A phenylalanine side chain, large, flat and greasy, lies on one helix of this target with acidic residues close by. A binder that settles here has to satisfy both: oily surface for the phenylalanine and its neighbours, positive charge for the acids. The target is the response regulator receiver domain-containing protein from Maritalea mobilis. Receiver domains of this family typically relay signals by accepting a phosphate on a conserved aspartate.

Target sequence: MCMTNFISNSVLIVEDDPFVLMDACDAVASLGVECLVASDCESADSILQSRPCSCALLDFDLKQENSVPIAQQLATQGTPFCFVSGRSKQEILAATGFEAPVFTKPVNYAEIAETLLSST

The binder is a nanobody, a single antibody domain that makes contact mainly through three loops, CDR1, CDR2 and CDR3. Its residues are numbered sequentially along the chain shown.

Starting nanobody: QVQLQESGGGLVQPGGSLRLSCTASESSFDILIMGWYRQISGKERELVARINPDSRRTDYSDSVKGRFTITRDNTKNTVYLQMNSLKRGDTAVYYCNAKLLRNGRSQYIWGQGTQVTVSS

Here is the predicted structure of the unmutated complex.
Amino acid sequence: MCMTNFISNSVLIVEDDPFVLMDACDAVASLGVECLVASDCESADSILQSRPCSCALLDFDLKQENSVPIAQQLATQGTPFCFVSGRSKQEILAATGFEAPVFTKPVNYAEIAETLLSST
Amino acid sequence: QVQLQESGGGLVQPGGSLRLSCTASESSFDILIMGWYRQISGKERELVARINPDSRRTDYSDSVKGRFTITRDNTKNTVYLQMNSLKRGDTAVYYCNAKLLRNGRSQYIWGQGTQVTVSS
């Protein structure tokens, strides 16, 4: 069977807490999709420059930065994404001026990934 | 190629102590998490303890909290599991585990396992 729809089945997860990152990656990989992981914006940017992803789950607060630069890049590319955060959507919008979907921790990473993948 | 070597298992009486060690064969800069899992006969492998080598953050299963301690010796690429107040229910094969991150992809590496037997 030829499946030439060009829909990538890859999910990028950006999260600086290594336990959260690996647990989220395991959950998303259990869906049968490729899971790509990064712990900071530099690593996430490097991955995105080498290949596109189908969607992304971005922890808003990273170690010494936020993930807005990656969110801006994904928005420009038309790639579905969301923030995963302890902050509300309103708090992020107020602090950064950037409007995006936000899921408030604690979250089910596999369910969020499924939602984002189905919207493409 | 990272390989894991466990040691320190054996036979001990209830209430006794053992110290397990696990040494990684290469630099730990690609290793995000090291830890210990155990497999009680007839059951699935379960998490015992894990440590993030960089931040020294630890995570324990409820069944071992307060009795087991995971530590890292950065100079030897080694993690230890100090097991105190051992109970017969702690009898299992203990596996060292590492979660690696390379080029956005993650991979689990497992040791061969070491037997711990708690019996009078």

Every structure and every binding outcome described here was computed; none was measured in a laboratory.

The phenylalanine is the target's F19. Its helix also presents P18, L21, M22, D23, C25 and D26, with D17 in the loop just before. A neighbouring strand supplies E34, C35, L36 and V37, while I47 and R51 lie at the edge. In the starting model, the binder's CDR1 residues L32 and I33 covered M22, and I33 also reached P18 and F19. From CDR2, R50, N52, R57 and D59 gathered around F19, with R50 pairing with D23 and R57 with D17. From CDR3, K99 paired with D26, R105 paired with E34, L101 lay against V37, and the backbone of G104 hydrogen-bonded to the backbone of V37. Each candidate below altered the best design found up to that point, called the current lead.

The first candidate carried I51L in CDR2 and Y108W in CDR3. Its modelled interaction was much weaker than that of the starting design, which remained the current lead. I51 had only grazed the target's F19, whereas Y108 had hydrogen-bonded to D26 and rested against it. With both changes in place, the model no longer settled on a dependable placement of the binder. Tryptophan is bulkier than tyrosine and may have fitted poorly beside D26, but the pair was tested together, so neither change can be blamed alone.

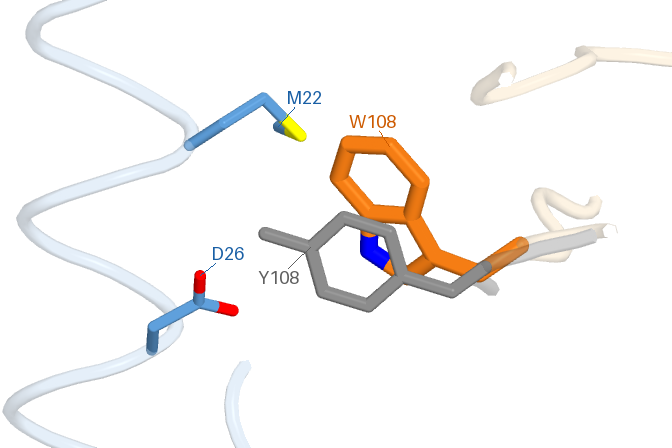
Y108W laid onto the earlier design's pose, with the old side chain in gray, the new one in orange and the target's M22 and D26 in blue. The close-ups each come from a single predicted structure, whose polar contacts are dashed; the text follows the consensus of the predictions, so the two can differ.

The next candidate made a single change, S106G, in CDR3. Predicted binding was stronger, and S106G was carried forward. The binder's S106 had lightly touched the target's M22 and C25; G106 lightly touched M22 and V37. Nearby, R105 also came to rest against L36. Glycine has no side chain and makes a loop more flexible, which may have let CDR3 settle a little differently, although the shift in contacts was small.

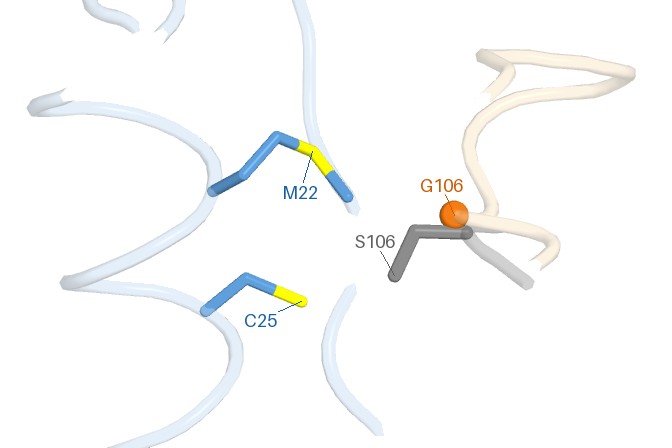
S106G beside the target's M22 and C25.

Two CDR3 changes followed together: G106S, which restored the original serine, and Y108D. The modelled interaction grew stronger again, and both changes entered the current lead. S106 now lay against the target's M22, and the binder's L32 gained contact with P18. D108, by contrast, had no steady contact, although Y108 had touched M22 and D26 and hydrogen-bonded to D26. Because the serine was back, this lead differed from the starting design only by Y108D, so the two successive gains together favor aspartate over tyrosine here. The contacts do not explain why: an acid near the target's D26 would be expected to repel it.

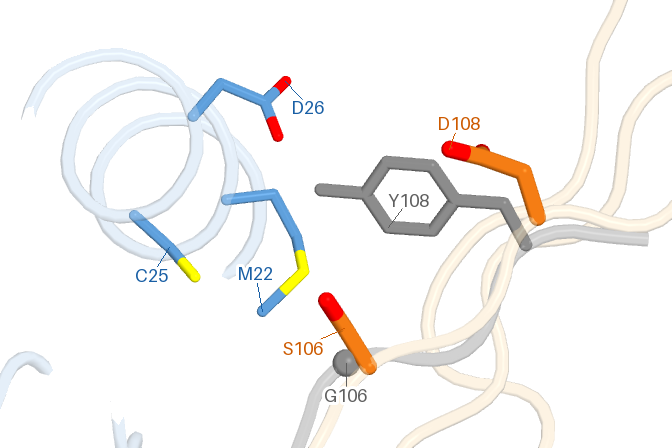
Y108D and G106S beside the target's M22, C25 and D26.

The next candidate combined N52F in CDR2 with L101F in CDR3. Predicted binding was much weaker, and the current lead stood. N52 had rested against the target's P18 and F19, and L101 against V37; the altered binder had no dependable placement. Both changes introduced a larger aromatic ring where a smaller side chain had already fitted, so crowding is a plausible cause, but the pair does not show which ring mattered.

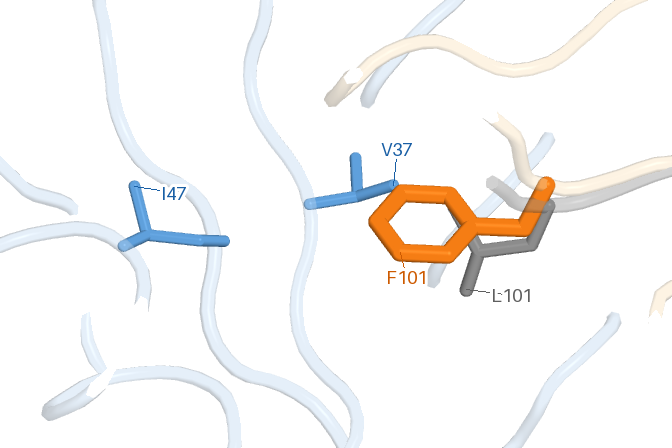
L101F laid onto the earlier design's pose, beside the target's V37 and I47.

Next came S28T and F29S, two neighbouring changes in CDR1. The modelled interaction became stronger, and both were carried forward. Neither position had a steady contact with the target before or after, so the interface offers no direct explanation. Any benefit presumably arose within the nanobody itself, and the two changes cannot be separated.

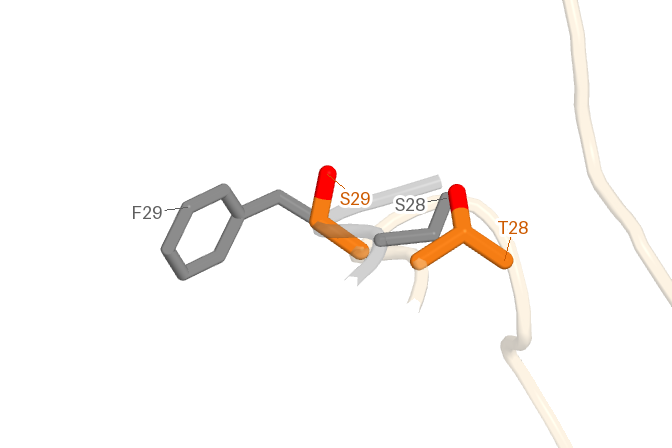
S28T and F29S in CDR1, where no target residue is close enough to be drawn.

R50M in CDR2 was then paired with S106A in CDR3. This candidate's predicted binding was much weaker, leaving the current lead in place. R50 had done two jobs, lying against the target's F19 and forming a salt bridge with D23, while S106 had touched M22. The model lost its dependable placement. Methionine can offer greasy contact but carries no charge to pair with D23, which may account for much of the loss, though S106A was present too.

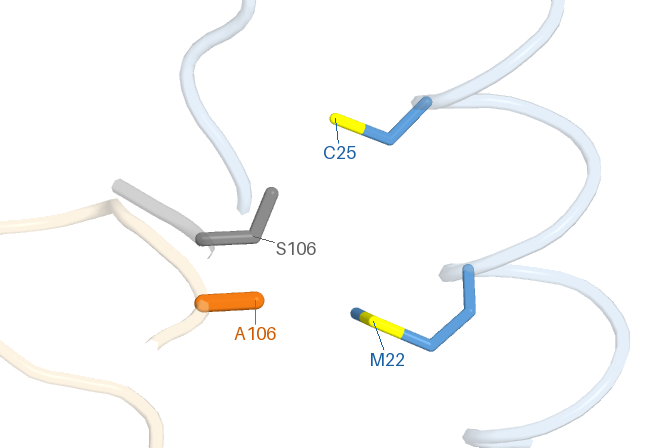
S106A beside the target's M22 and C25.

R105N, in CDR3, was tested alone. Predicted binding was about the same, so the change was not carried forward. R105 had formed a salt bridge with the target's E34 and rested against L36, but it also sat near the positively charged R51. N105 only grazed E34 and L36. Losing the attraction to E34 may have been offset by losing the repulsion from R51.

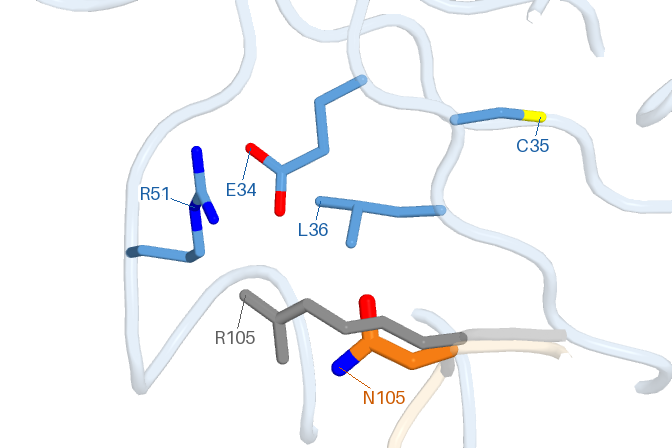
R105N beside the target's E34, C35, L36 and R51.

A triple change came next: L32F in CDR1, with D54G and R56D in CDR2. The modelled interaction was stronger, and all three changes joined the current lead. L32 had covered the target's P18 and M22; F32 covered these and reached L21 as well. Positions 54 and 56 had no steady target contact in either form. The larger aromatic ring may have helped by covering more greasy surface, but this candidate alone cannot assign the gain to it.

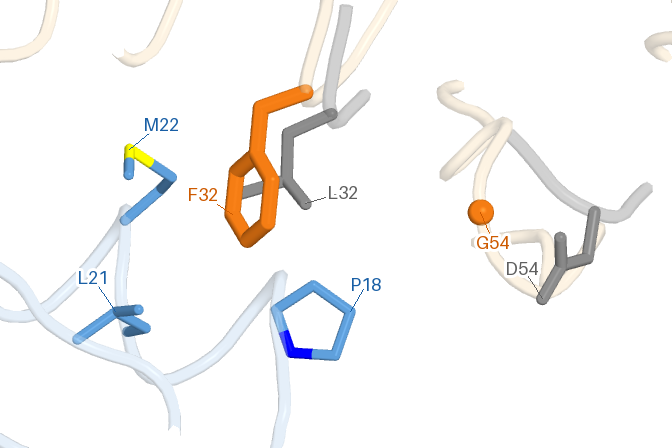
L32F and D54G, with the target's P18, L21 and M22.

The following candidate reversed one of those changes with F32L and added K99R in CDR3. Predicted binding was essentially unchanged, and the current lead kept F32 and K99. L32 gave up contact with the target's L21 but stayed against P18 and M22. R99 did what K99 had done, touching M22 and pairing with D26, while R105 regained contact with L36. Lysine and arginine are both positively charged, which fits the even result at position 99. The extra reach of F32 to L21 was evidently not decisive in this pairing.

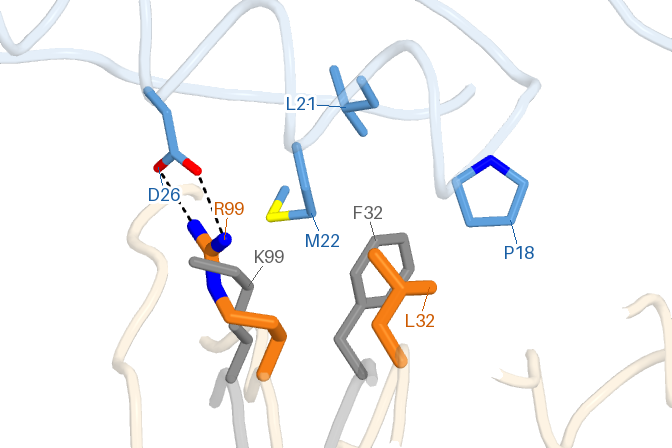
F32L and K99R beside the target's P18, L21, M22 and D26.

I51P, in CDR2, was tried by itself. The modelled interaction was much weaker, and the current lead did not change. I51 had made only slight contact with the target's F19, so lost contact seems too small a cause. Proline restricts the backbone, and the likelier inference is that it disturbed the shape of CDR2; the model could no longer place the binder dependably.

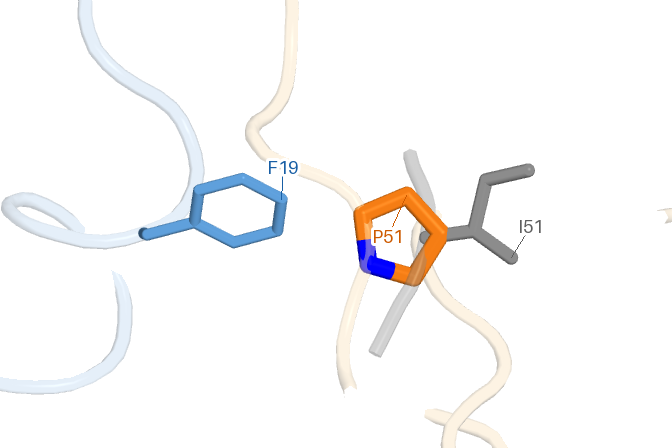
I51P laid onto the earlier design's pose, beside the target's F19.

R50N, also in CDR2, was another single change. It left predicted binding much weaker, and R50 stayed in the lead. The arginine had covered the target's F19 and paired with D23. Asparagine is shorter and uncharged, so it could not replace that salt bridge, and the binder's placement became unreliable. With no companion change, this result ties the loss to position 50 itself.

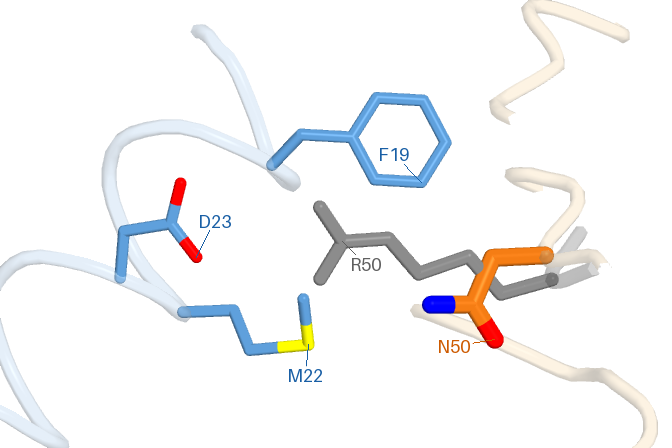
R50N beside the target's F19, D23 and M22.

R50K in CDR2 was next, joined by N103D in CDR3. Predicted binding was again much weaker, and neither change was kept. R50 had its familiar contacts with the target's F19 and D23, while N103 had only brushed I47. No dependable placement remained. Lysine keeps the positive charge, so charge alone may not be enough at position 50, but N103D leaves that conclusion uncertain.

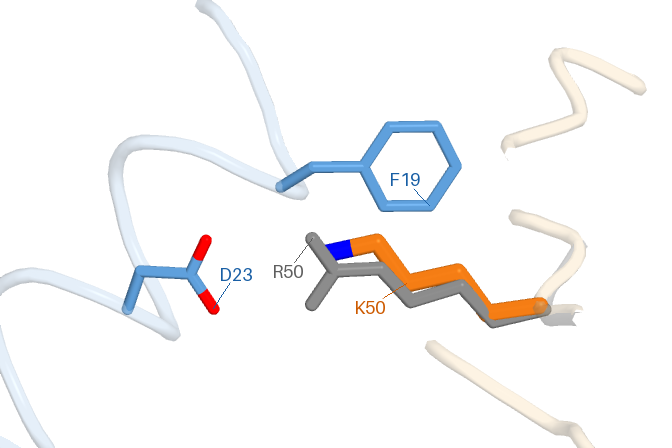
R50K laid onto the earlier design's pose, beside the target's F19 and D23.

G104L, in CDR3, was made alone. The modelled interaction became much weaker, and the lead retained G104. The glycine's backbone had hydrogen-bonded to the backbone of the target's V37. L104 lost that bond and lay against I47 instead, while F32 lost contact with L21. The new greasy contact did not compensate, probably because the bulk of leucine disrupted a close backbone pairing.

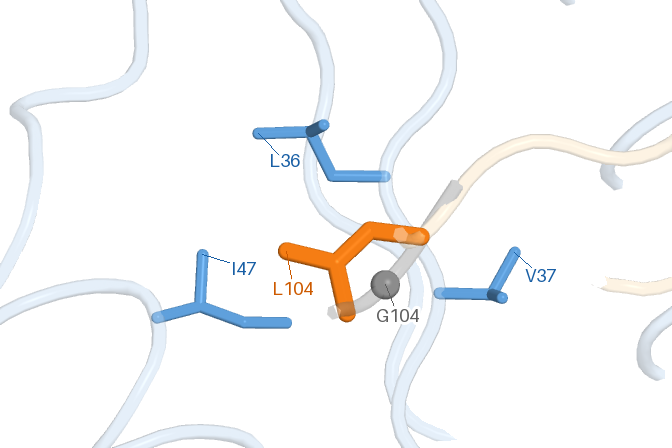
G104L beside the target's L36, V37 and I47.

Another candidate spread three changes across the loops: F32Y in CDR1, R57L in CDR2 and R105K in CDR3. Predicted binding was about the same, so none was carried forward. Y32 kept all of F32's contacts, with the target's P18, L21 and M22. L57 exchanged a salt bridge with D17 for contact with P18 and F19. K105 kept the salt bridge with E34 and touched L36. Each replacement preserved or traded a suitable contact, which may explain the balance, though small opposing effects could be hidden.

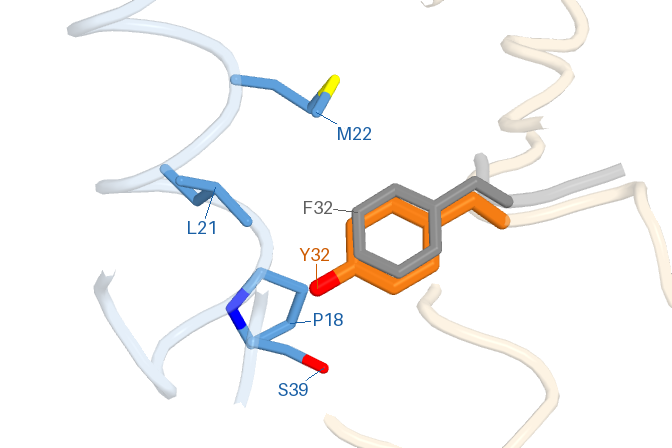
F32Y beside the target's P18, L21, M22 and S39.

N52D in CDR2 was then combined with L101Q in CDR3. Predicted binding was weaker, though not drastically so, and the current lead remained. D52 still rested against the target's P18 and F19, and Q101 still touched V37 while its side chain gained a hydrogen bond to that residue's backbone. Elsewhere, K99 lost its salt bridge with D26 and F32 lost L21, although D108 also moved out of D26's repulsive reach. The lost salt bridge may have outweighed the new hydrogen bond; which change caused it is unclear.

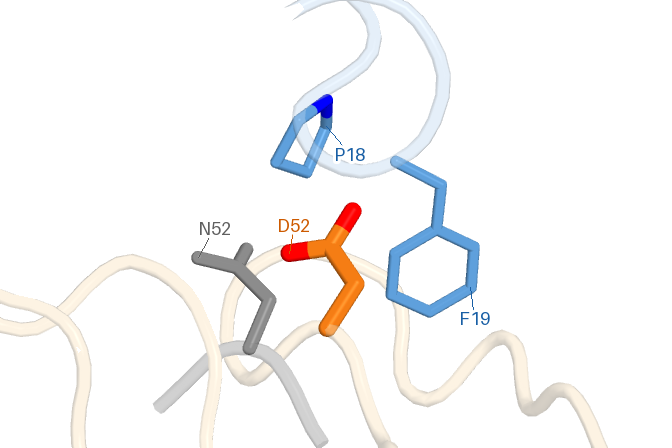
N52D beside the target's P18 and F19.

A further triple change joined I33P in CDR1 to I51T and D59N in CDR2. The modelled interaction was much weaker, and the current lead was retained. I33 had lain against the target's F19 and M22, D59 against F19, and I51 had scarcely touched F19. The binder lost its dependable placement. Proline at position 33 would remove a greasy side chain and stiffen the loop, a plausible cause, but the three changes cannot be untangled.

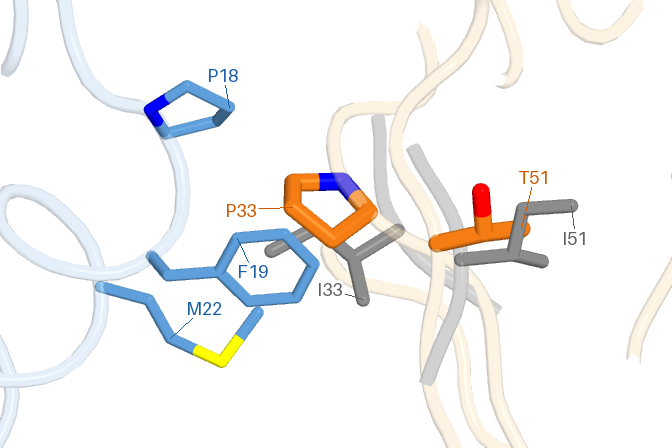
I33P and I51T beside the target's P18, F19 and M22.

The best design overall was therefore the lead established by L32F/D54G/R56D. Relative to the start it carried S28T, F29S, L32F, D54G, R56D and Y108D, and its predicted binding was much stronger.

Final nanobody: QVQLQESGGGLVQPGGSLRLSCTASESTSDIFIMGWYRQISGKERELVARINPGSDRTDYSDSVKGRFTITRDNTKNTVYLQMNSLKRGDTAVYYCNAKLLRNGRSQDIWGQGTQVTVSS

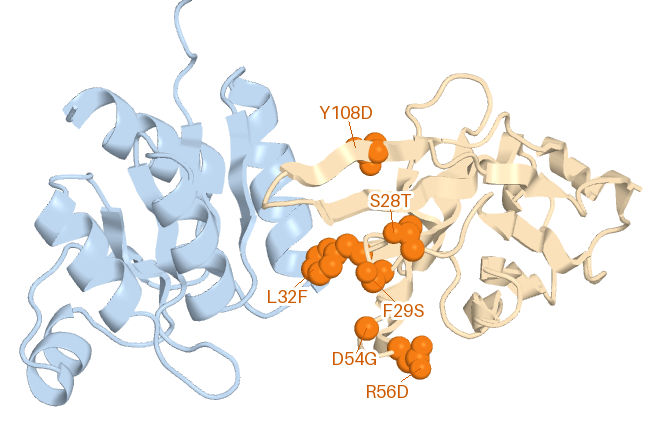
The whole final complex, with the target in pale blue, the binder in pale orange and the side chains that differ from the start as orange spheres.

What the predictions favor is a binder that covers the target's F19 and M22 while answering its acids. Position 50 is the clearest requirement: arginine touched F19 and paired with D23, and asparagine alone was much weaker. Methionine and lysine also failed, each with a companion change. Position 99 favors a positive charge for D26, with lysine and arginine apparently interchangeable. Position 104 favors glycine, whose backbone meets V37; leucine there was costly.

Position 32 favors a greasy or aromatic side chain over P18 and M22, and leucine, phenylalanine and tyrosine all served. I33, N52 and L101 make sensible contacts in the lead, but their replacements were tested only in combination, so their individual importance is unproven. Position 51 should be left as isoleucine: proline alone was much weaker, and leucine and threonine appeared only in candidates that failed.

Other positions look more forgiving. R105 could become asparagine with little predicted effect, and R57 could become leucine alongside two other changes without an overall loss. Position 108 favors aspartate over tyrosine for reasons the contacts do not reveal. The gains that came with changes at 28, 29, 54 and 56 are a reminder that residues without steady target contact may still matter. The main things to avoid are removing the arginine at 50, adding bulk at 104 and putting proline at 51.